Substitutions in a minibinder against a Burkholderiaceae response regulator

The target was a response regulator from Burkholderiaceae, or possibly one domain of it. The site combined a largely nonpolar helical face with a neighbouring loop and the start of the last helix. The binder, a 71-residue helical miniprotein, met it mainly through its first two helices.

Target sequence: MKVLFVDDQRDLADMMADLASGLGHETHCAYDGATALECTSREAFDIVIVDISLPDFNGEELCRLIRKGRSKKAQLIALTGHRDLSKQADLSVFDSRFLKPITVRQLRGILDRS

Starting binder sequence: MSEERFYRALARYLRYALREIARRGGERRLEEAYLRVNDHIEFVRRHFRNPRLRRELIRLARELIERFKRR

Computed backbone of the complex, before any changes:
Amino acid sequence: MKVLFVDDQRDLADMMADLASGLGHETHCAYDGATALECTSREAFDIVIVDISLPDFNGEELCRLIRKGRSKKAQLIALTGHRDLSKQADLSVFDSRFLKPITVRQLRGILDRS
Amino acid sequence: MSEERFYRALARYLRYALREIARRGGERRLEEAYLRVNDHIEFVRRHFRNPRLRRELIRLARELIERFKRR
């Protein structure tokens, strides 16, 4: 599958992309919301995995914009560093959500769902 | 990707995950670290065919949890 990892923690995005590549997927990284939106507008991704706390976008806002472009049918997965999601944004735009750091089993489960 | 390259990615990710658990702290950080190490070992046993790489990855996980405990 074609997967975009969106996280301003560049090392984390790169590590997750390497793991997904090792599992047999085509992987891309974006390190901010603007780049992610550009990527998802130019290509149709199957899965977009988004840290909701981006420096330039609320991750929820980013996903609403992604739903208007070429990647509108992608699975949108939220990653959060905060255990109490009730204090955060409305996450209904996302198909699933996970607390960082996710396990390798969780990542594989996300990627195998097509 | 080769088994060796995938080995390196898994090792790197486990180090990251344990570092993040340690940074957050909390009463249950050791329990969470054990869960992550167990997840890693279980995955390694299922996905690597090379016995040497499996042993090395499991040994690394045990070393990392011991280091975590000494903090």
């Amino acid at each position: 599958m074609k997967v975009l990892f969106v996280d301003d923690q560049r090392d984390l995005a790169d590590m997750m992309a390497d793991l997904a590549s090792g599992l047999g997927h085509e992987t891309h990284c974006a390190y901010d919301g603007a780049t992610a939106l550009e990527c998802t507008s130019r290509e149709a991704f199957d899965i977009v995995i988004v840290d909701i706390s981006l420096p330039d976008f609320n991750g929820e806002e980013l996903c609403r914009l992604i739903r208007k472009g070429r990647s509108k049918k992608a699975q949108l997965i939220a990653l959060t560093g905060h255990r109490d999601l009730s204090k955060q944004a409305d996450l209904s735009v996302f198909d699933s959500r996970f607390l960082k750091p996710i396990t390798v089993r969780q990542l594989r489960g996300i990627l195998d769902r097509s | 990707m080769s088994e060796e390259r995938f080995y390196r990615a898994l090792a790197r990710y486990l180090r990251y995950a344990l570092r993040e658990i340690a940074r957050r702290g909390g009463e249950r950080r050791l329990e969470e670290a054990y869960l992550r190490v167990n997840d890693h070992i279980e995955f390694v046993r299922r996905h690597f065919r090379n016995p040497r790489l499996r042993r090395e990855l499991i040994r690394l996980a045990r070393e990392l949890i011991e280091r975590f405990k000494r903090r």

All structures and binding effects reported here were computed, not measured. Every substitution was made in the binder, and each design was built from and compared with the best one so far, called the reference.

The first design carried Tyr16Glu, in helix 1, where the tyrosine lay against target Leu12, Met15 and Pro101. The variant was predicted to bind far worse and was dropped. No reliable binding arrangement emerged, probably because a charged carboxylate was a poor replacement for an aromatic ring on this nonpolar patch.

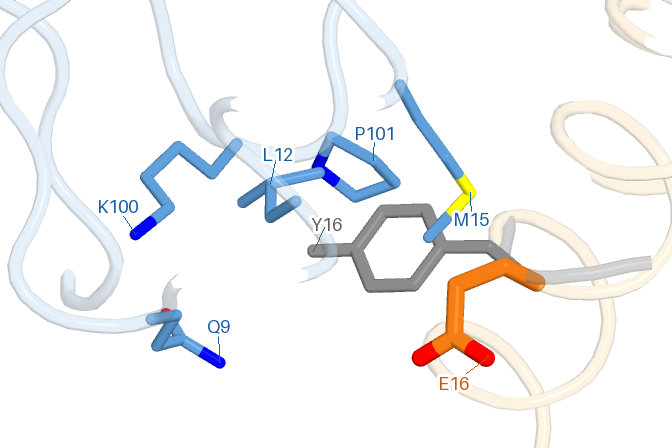
Tyr16Glu near target Leu12, Met15 and Pro101, with the old side chain in gray, the new one in orange and target residues in blue. Throughout, dashed lines are the polar contacts of just the one model drawn; the text goes by what most predictions agree on, which may be fewer bonds.

Tyr16Trp placed a larger ring at the same patch. The predicted association was stronger, and this design became the reference. Tryptophan kept the tyrosine's partners, while binder Ile21 reached target Pro101, binder Asp39 met target Val104, and binder Arg24 came close to the like-charged target Arg83. The broader ring may have covered the patch more fully.

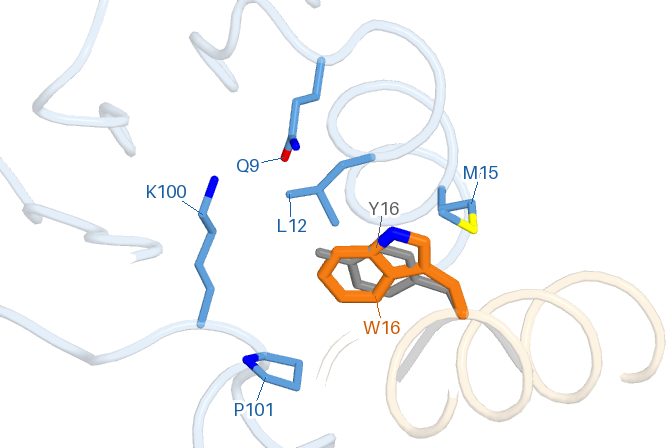
Tyr16Trp near target Leu12, Met15 and Pro101.

Asp39Ser altered a helix 2 residue that touched target Thr103 and Val104 and hydrogen-bonded to the backbone of Val104 and Arg105. It left the modelled hold looser and was not kept. Serine retained the Thr103 contact and the bond to Arg105 but lost Val104, suggesting that in this setting the shorter side chain engaged the backbone less completely.

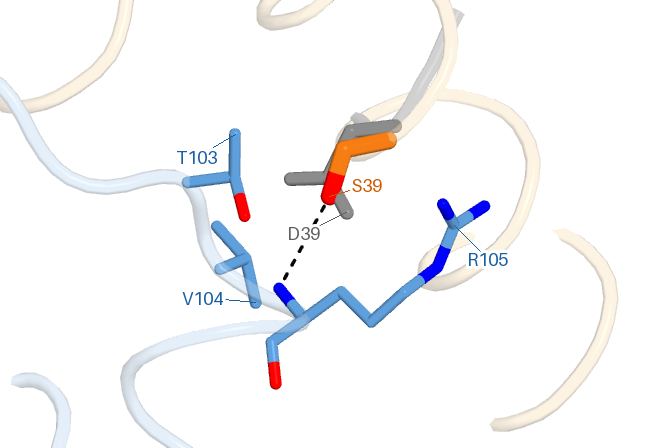
Asp39Ser beside target Thr103, Val104 and Arg105.

Asp39Lys reversed the charge of the same backbone-binding aspartate. According to the prediction, it made the binder far worse at holding the target, and it was discarded. The complex could not be modelled with confidence. Lysine cannot accept hydrogen bonds from backbone amides, and its positive charge was probably unwelcome beside target Arg105.

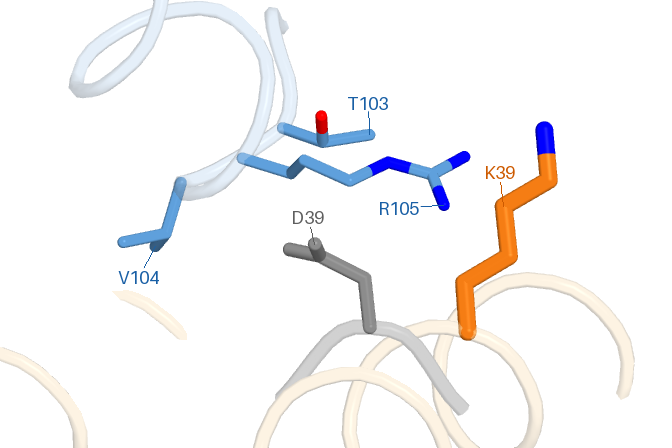
Asp39Lys beside target Thr103, Val104 and Arg105.

Arg36His changed a helix 2 residue that hydrogen-bonded to the backbone of target Pro101 and touched Thr103. This variant was predicted to bind better and became the reference. Histidine preserved both interactions and also rested against target Pro101 and Ile102, while binder Glu32 formed a salt bridge with target Arg83. A compact ring able to donate a hydrogen bond seemed to fit this loop better than a long, flexible chain.

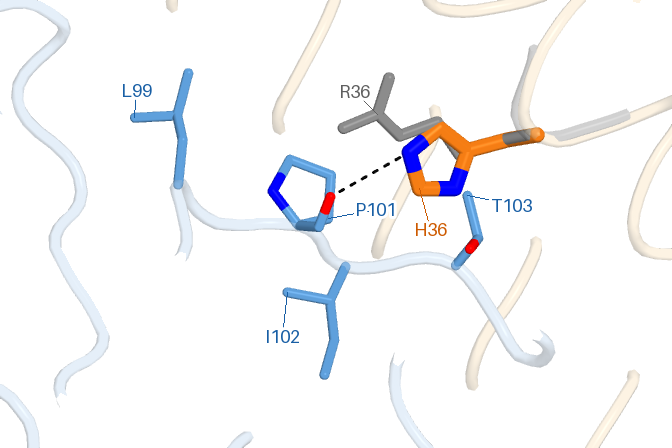
Arg36His beside target Pro101, Ile102 and Thr103.

Arg24Tyr, at the end of helix 1, replaced an arginine that hydrogen-bonded to the backbone of target Lys100 and lay against the like-charged Arg83. The computed association was about as strong as in the reference, which was retained. Tyr24 instead touched target His82 and made a backbone hydrogen bond to it. Binder Asp39 gained a salt bridge to target Arg105, and binder Glu32 lost its bridge to Arg83. These gains and losses may have cancelled.

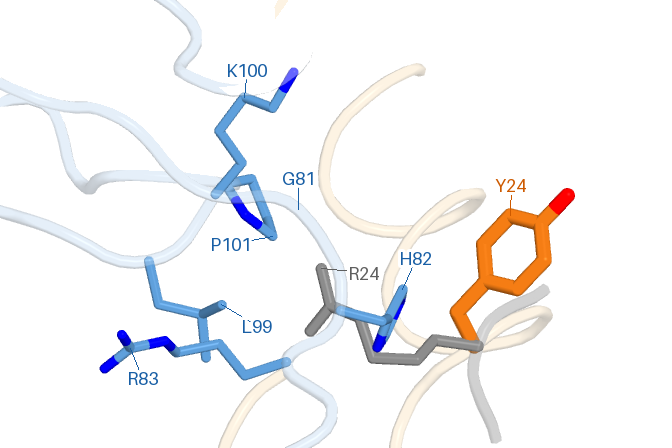
Arg24Tyr near target His82, Arg83 and Lys100.

The next design combined His36Phe with Glu63Arg. His36 lay along target Pro101 to Thr103 and bonded to the Pro101 backbone, whereas Glu63, in helix 3, made no lasting contact with the target. The pair loosened the predicted hold and was dropped. Phenylalanine touched the same residues but could not form the hydrogen bond. Binder Asp39 also lost its backbone bonds to target Val104 and Arg105, although it gained a bond to Thr103. The weakened backbone bonding was a plausible cause, but Arg63, though still off the interface, could not be excluded.

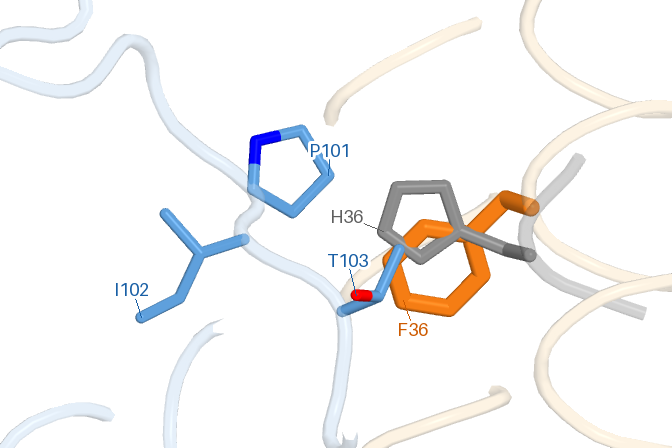
His36Phe beside target Pro101, Ile102 and Thr103.

Leu10Ala was then paired with Asp39Ser. Leu10, in helix 1, contacted target Leu19, and Asp39 touched target Thr103 and Val104 and bonded to the Val104 and Arg105 backbone. The prediction showed a binder better at holding the target, and both substitutions entered the reference. Ala10 only grazed Leu19, but binder Arg5, Ala9 and Tyr13 gained contacts with target Asp18, Leu19 and Leu12, respectively. Some contacts were lost, including those of binder Phe6 with target Leu23 and binder Glu32 with target Arg83.

This time Ser39 made both backbone hydrogen bonds. The smaller residue at position 10 may have let the helices settle differently, but His36 had also arrived since the earlier serine design, and neither new substitution could be credited alone.

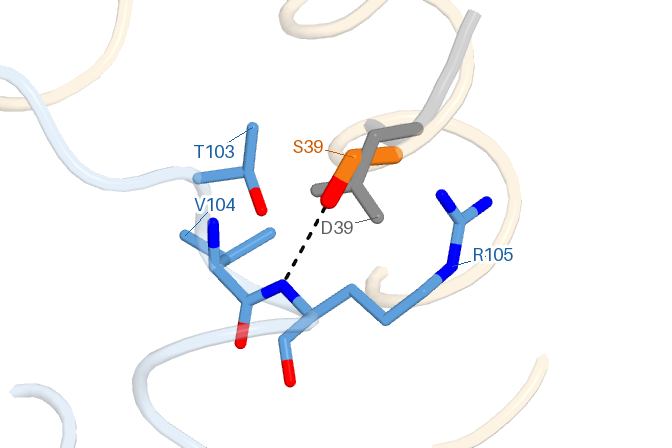
Asp39Ser beside target Thr103, Val104 and Arg105.

Phe6Tyr added a hydroxyl to a helix 1 ring that sat against target Leu19 and Gly22. The variant was expected to bind worse and was dropped. Tyrosine kept those partners and also reached target Leu23 and Val104, while binder Met1 shifted from target Asp18, Ser21 and Gly22 to Leu23. The added contacts did not explain the decline, though placing a hydroxyl among nonpolar residues may have carried a cost.

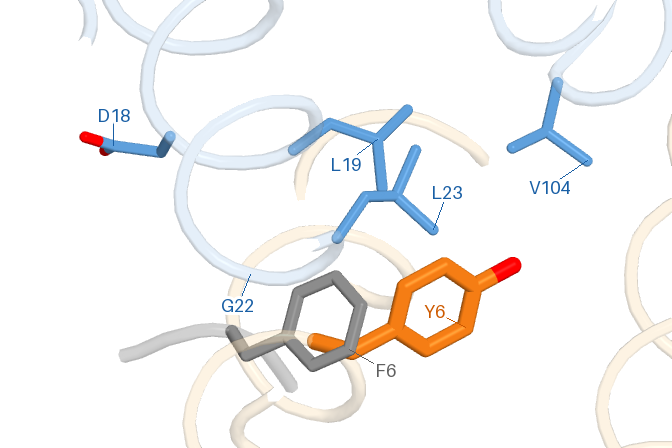
Phe6Tyr near target Leu19, Gly22, Leu23 and Val104.

Tyr13His was combined with Asn38Ile. Tyr13, in helix 1, was surrounded by target Leu12, Met15, Met16, Leu19 and Val104 and hydrogen-bonded to the Ile102 backbone. Asn38, in helix 2, had no stable partner on the target. The predicted association was far weaker, and the reference stood. The binder adopted a different position, with His13 disengaged and Ile38 against target Met15 and Met16. Losing the tyrosine anchor probably contributed, but the new nonpolar residue may also have favored the other arrangement.

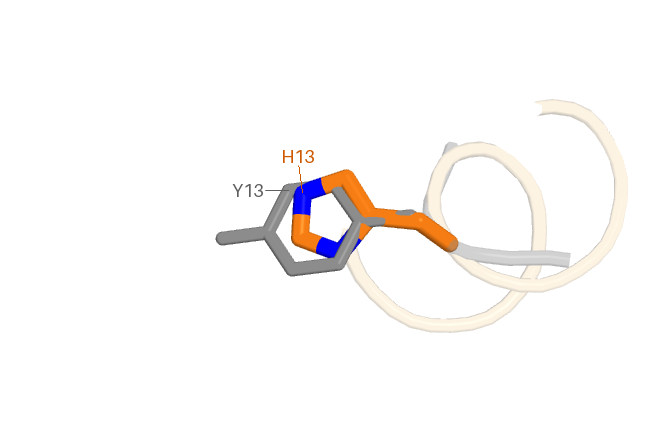
Tyr13His, with the reference binder superimposed on the variant and no target residue near enough to be drawn.

Met1Ile and His47Ser altered opposite ends of the helix pair. Met1 touched target Asp18, Ser21 and Gly22, and His47 touched target Leu23 and Arg108. Together they left the modelled hold about as it was and were not adopted. Ile1 kept Asp18 and Ser21, and Ser47 traded the ring's contacts for a hydrogen bond to Arg108. These edge positions appeared tolerant, although opposing effects were possible.

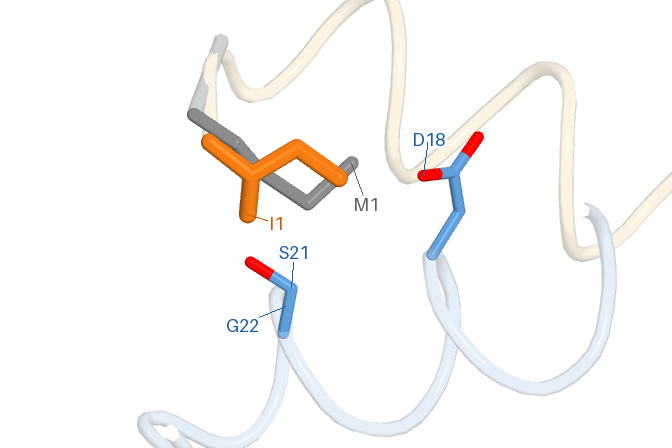
Met1Ile near target Asp18, Ser21 and Gly22.

Trp16Tyr restored the original residue where tryptophan now contacted target Leu12, Met15, Lys100 and Pro101. According to the prediction, the binder was no better or worse at holding the target, and Trp16 stayed. Tyrosine lost only Lys100. The earlier advantage of tryptophan therefore seemed to depend on the rest of the interface.

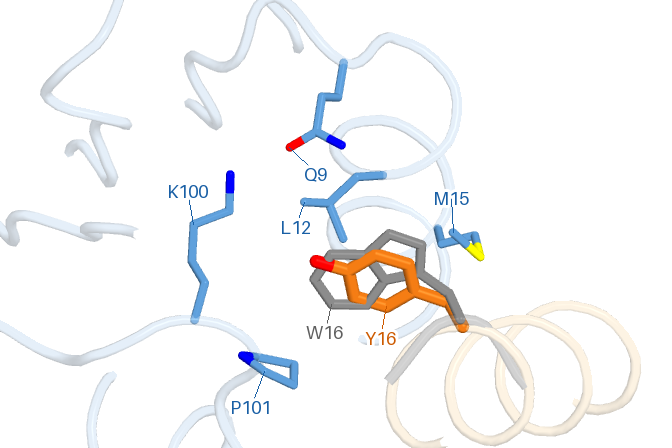
Trp16Tyr near target Leu12, Met15, Lys100 and Pro101.

Ala17Gly was paired with Glu42Met. Ala17, in helix 1, touched target Pro101, and Glu42, in helix 2, formed a salt bridge with target Arg105. The variant was predicted to bind worse and was dropped. Gly17 scarcely reached Pro101, Met42 found no consistent partner, and binder His36 lost its hydrogen bond and its contacts with target Pro101 and Ile102. Glycine removes a methyl group and tends to destabilize helices, which may have loosened the fit around the proline, but the two effects were not separated.

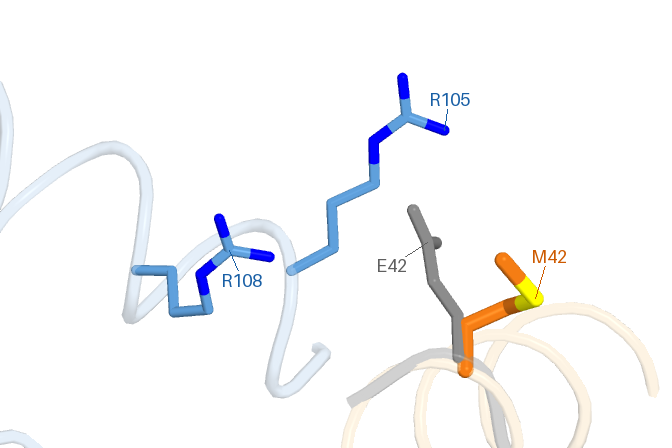
Glu42Met near target Arg105 and Arg108.

Glu42Asp shortened the side chain that bridged to target Arg105. The computed association was about as strong as in the reference, which remained unchanged. Aspartate kept the charge but made only marginal contact with Arg105. The bridge thus seemed dispensable, at least while an acid remained, which pointed tentatively to Ala17Gly in the preceding design.

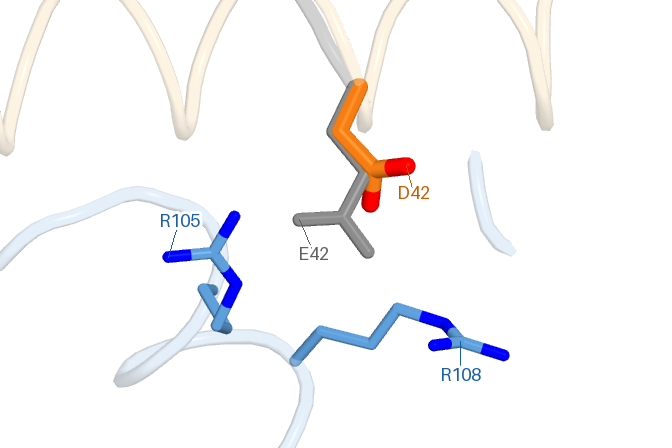
Glu42Asp near target Arg105 and Arg108.

Trp16Tyr was next combined with Leu53Ile. Trp16 covered target Leu12, Met15, Lys100 and Pro101, while Leu53, in helix 3, lay off the interface. The predicted hold was essentially unchanged, and neither substitution was kept. Tyr16 again gave up only Lys100, and Ile53 did not engage the target, consistent with either ring sufficing at position 16 in this setting.

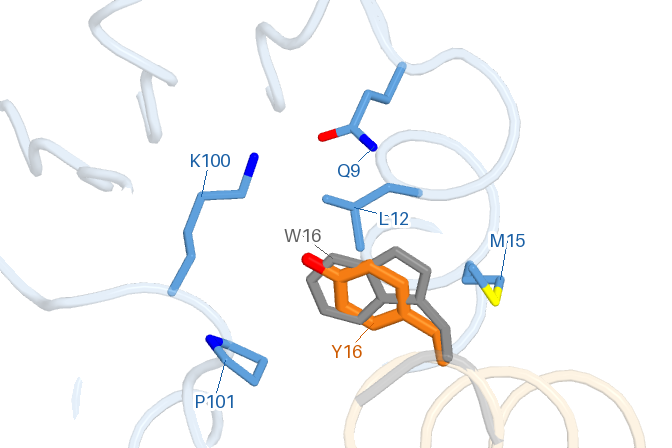
Trp16Tyr near target Leu12, Met15, Lys100 and Pro101.

Arg46Asp reversed the charge of a helix 2 residue lying against the like-charged target Arg108. The model found the binder no better or worse at holding the target, and the reference was retained. Asp46 formed a salt bridge with Arg108, and binder His47 gained a hydrogen bond to it. These apparently favorable contacts may have counted for little because water competes for charges at the edge of an interface.

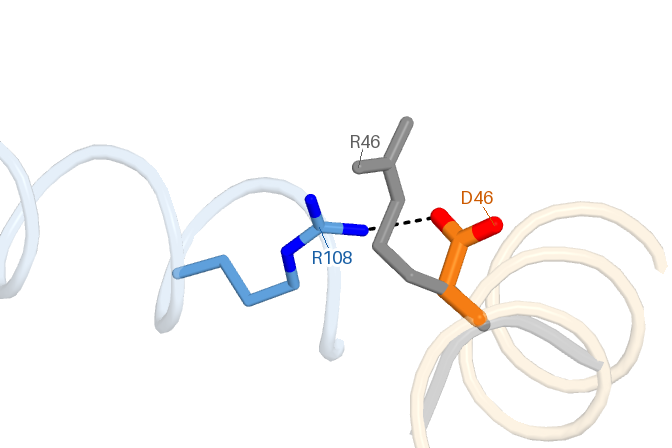
Arg46Asp beside target Arg108.

The best design overall carried Leu10Ala, Tyr16Trp, Arg36His and Asp39Ser. It had a confidently modelled interface and was predicted to bind far better than the starting binder.

Final binder sequence: MSEERFYRAAARYLRWALREIARRGGERRLEEAYLHVNSHIEFVRRHFRNPRLRRELIRLARELIERFKRR

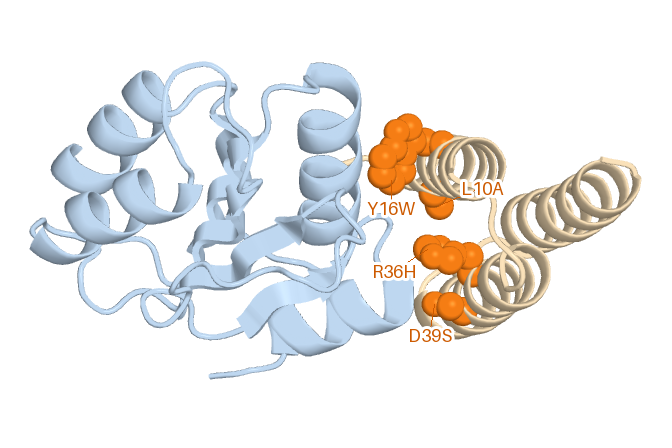
The final complex, with the target in pale blue, the binder in pale orange and side chains that differ from the start as orange spheres.

The predictions favored a binder that covered the target's nonpolar face with aromatic rings. Binder Tyr13 was central, spanning target Leu12, Met15, Met16, Leu19 and Val104 while bonding to the Ile102 backbone. Position 16 suited tryptophan or tyrosine against target Pro101, and position 6 favored phenylalanine over tyrosine beside target Leu19. Binder Phe43, never varied, covered target Leu19, Leu23 and Val104.

Along the target backbone from Pro101 to Arg105, the predictions favored compact hydrogen-bonding side chains: histidine at binder position 36, and aspartate or serine at 39, with serine favored only alongside Ala10 and His36. They argued most strongly against glutamate at 16 and lysine at 39. Histidine at 13, glycine at 17 and phenylalanine at 36 were also suspect, though each was tested only with a second substitution. Adjusting charge pairs at the rim, through binder positions 24, 42 and 46, brought no predicted gain.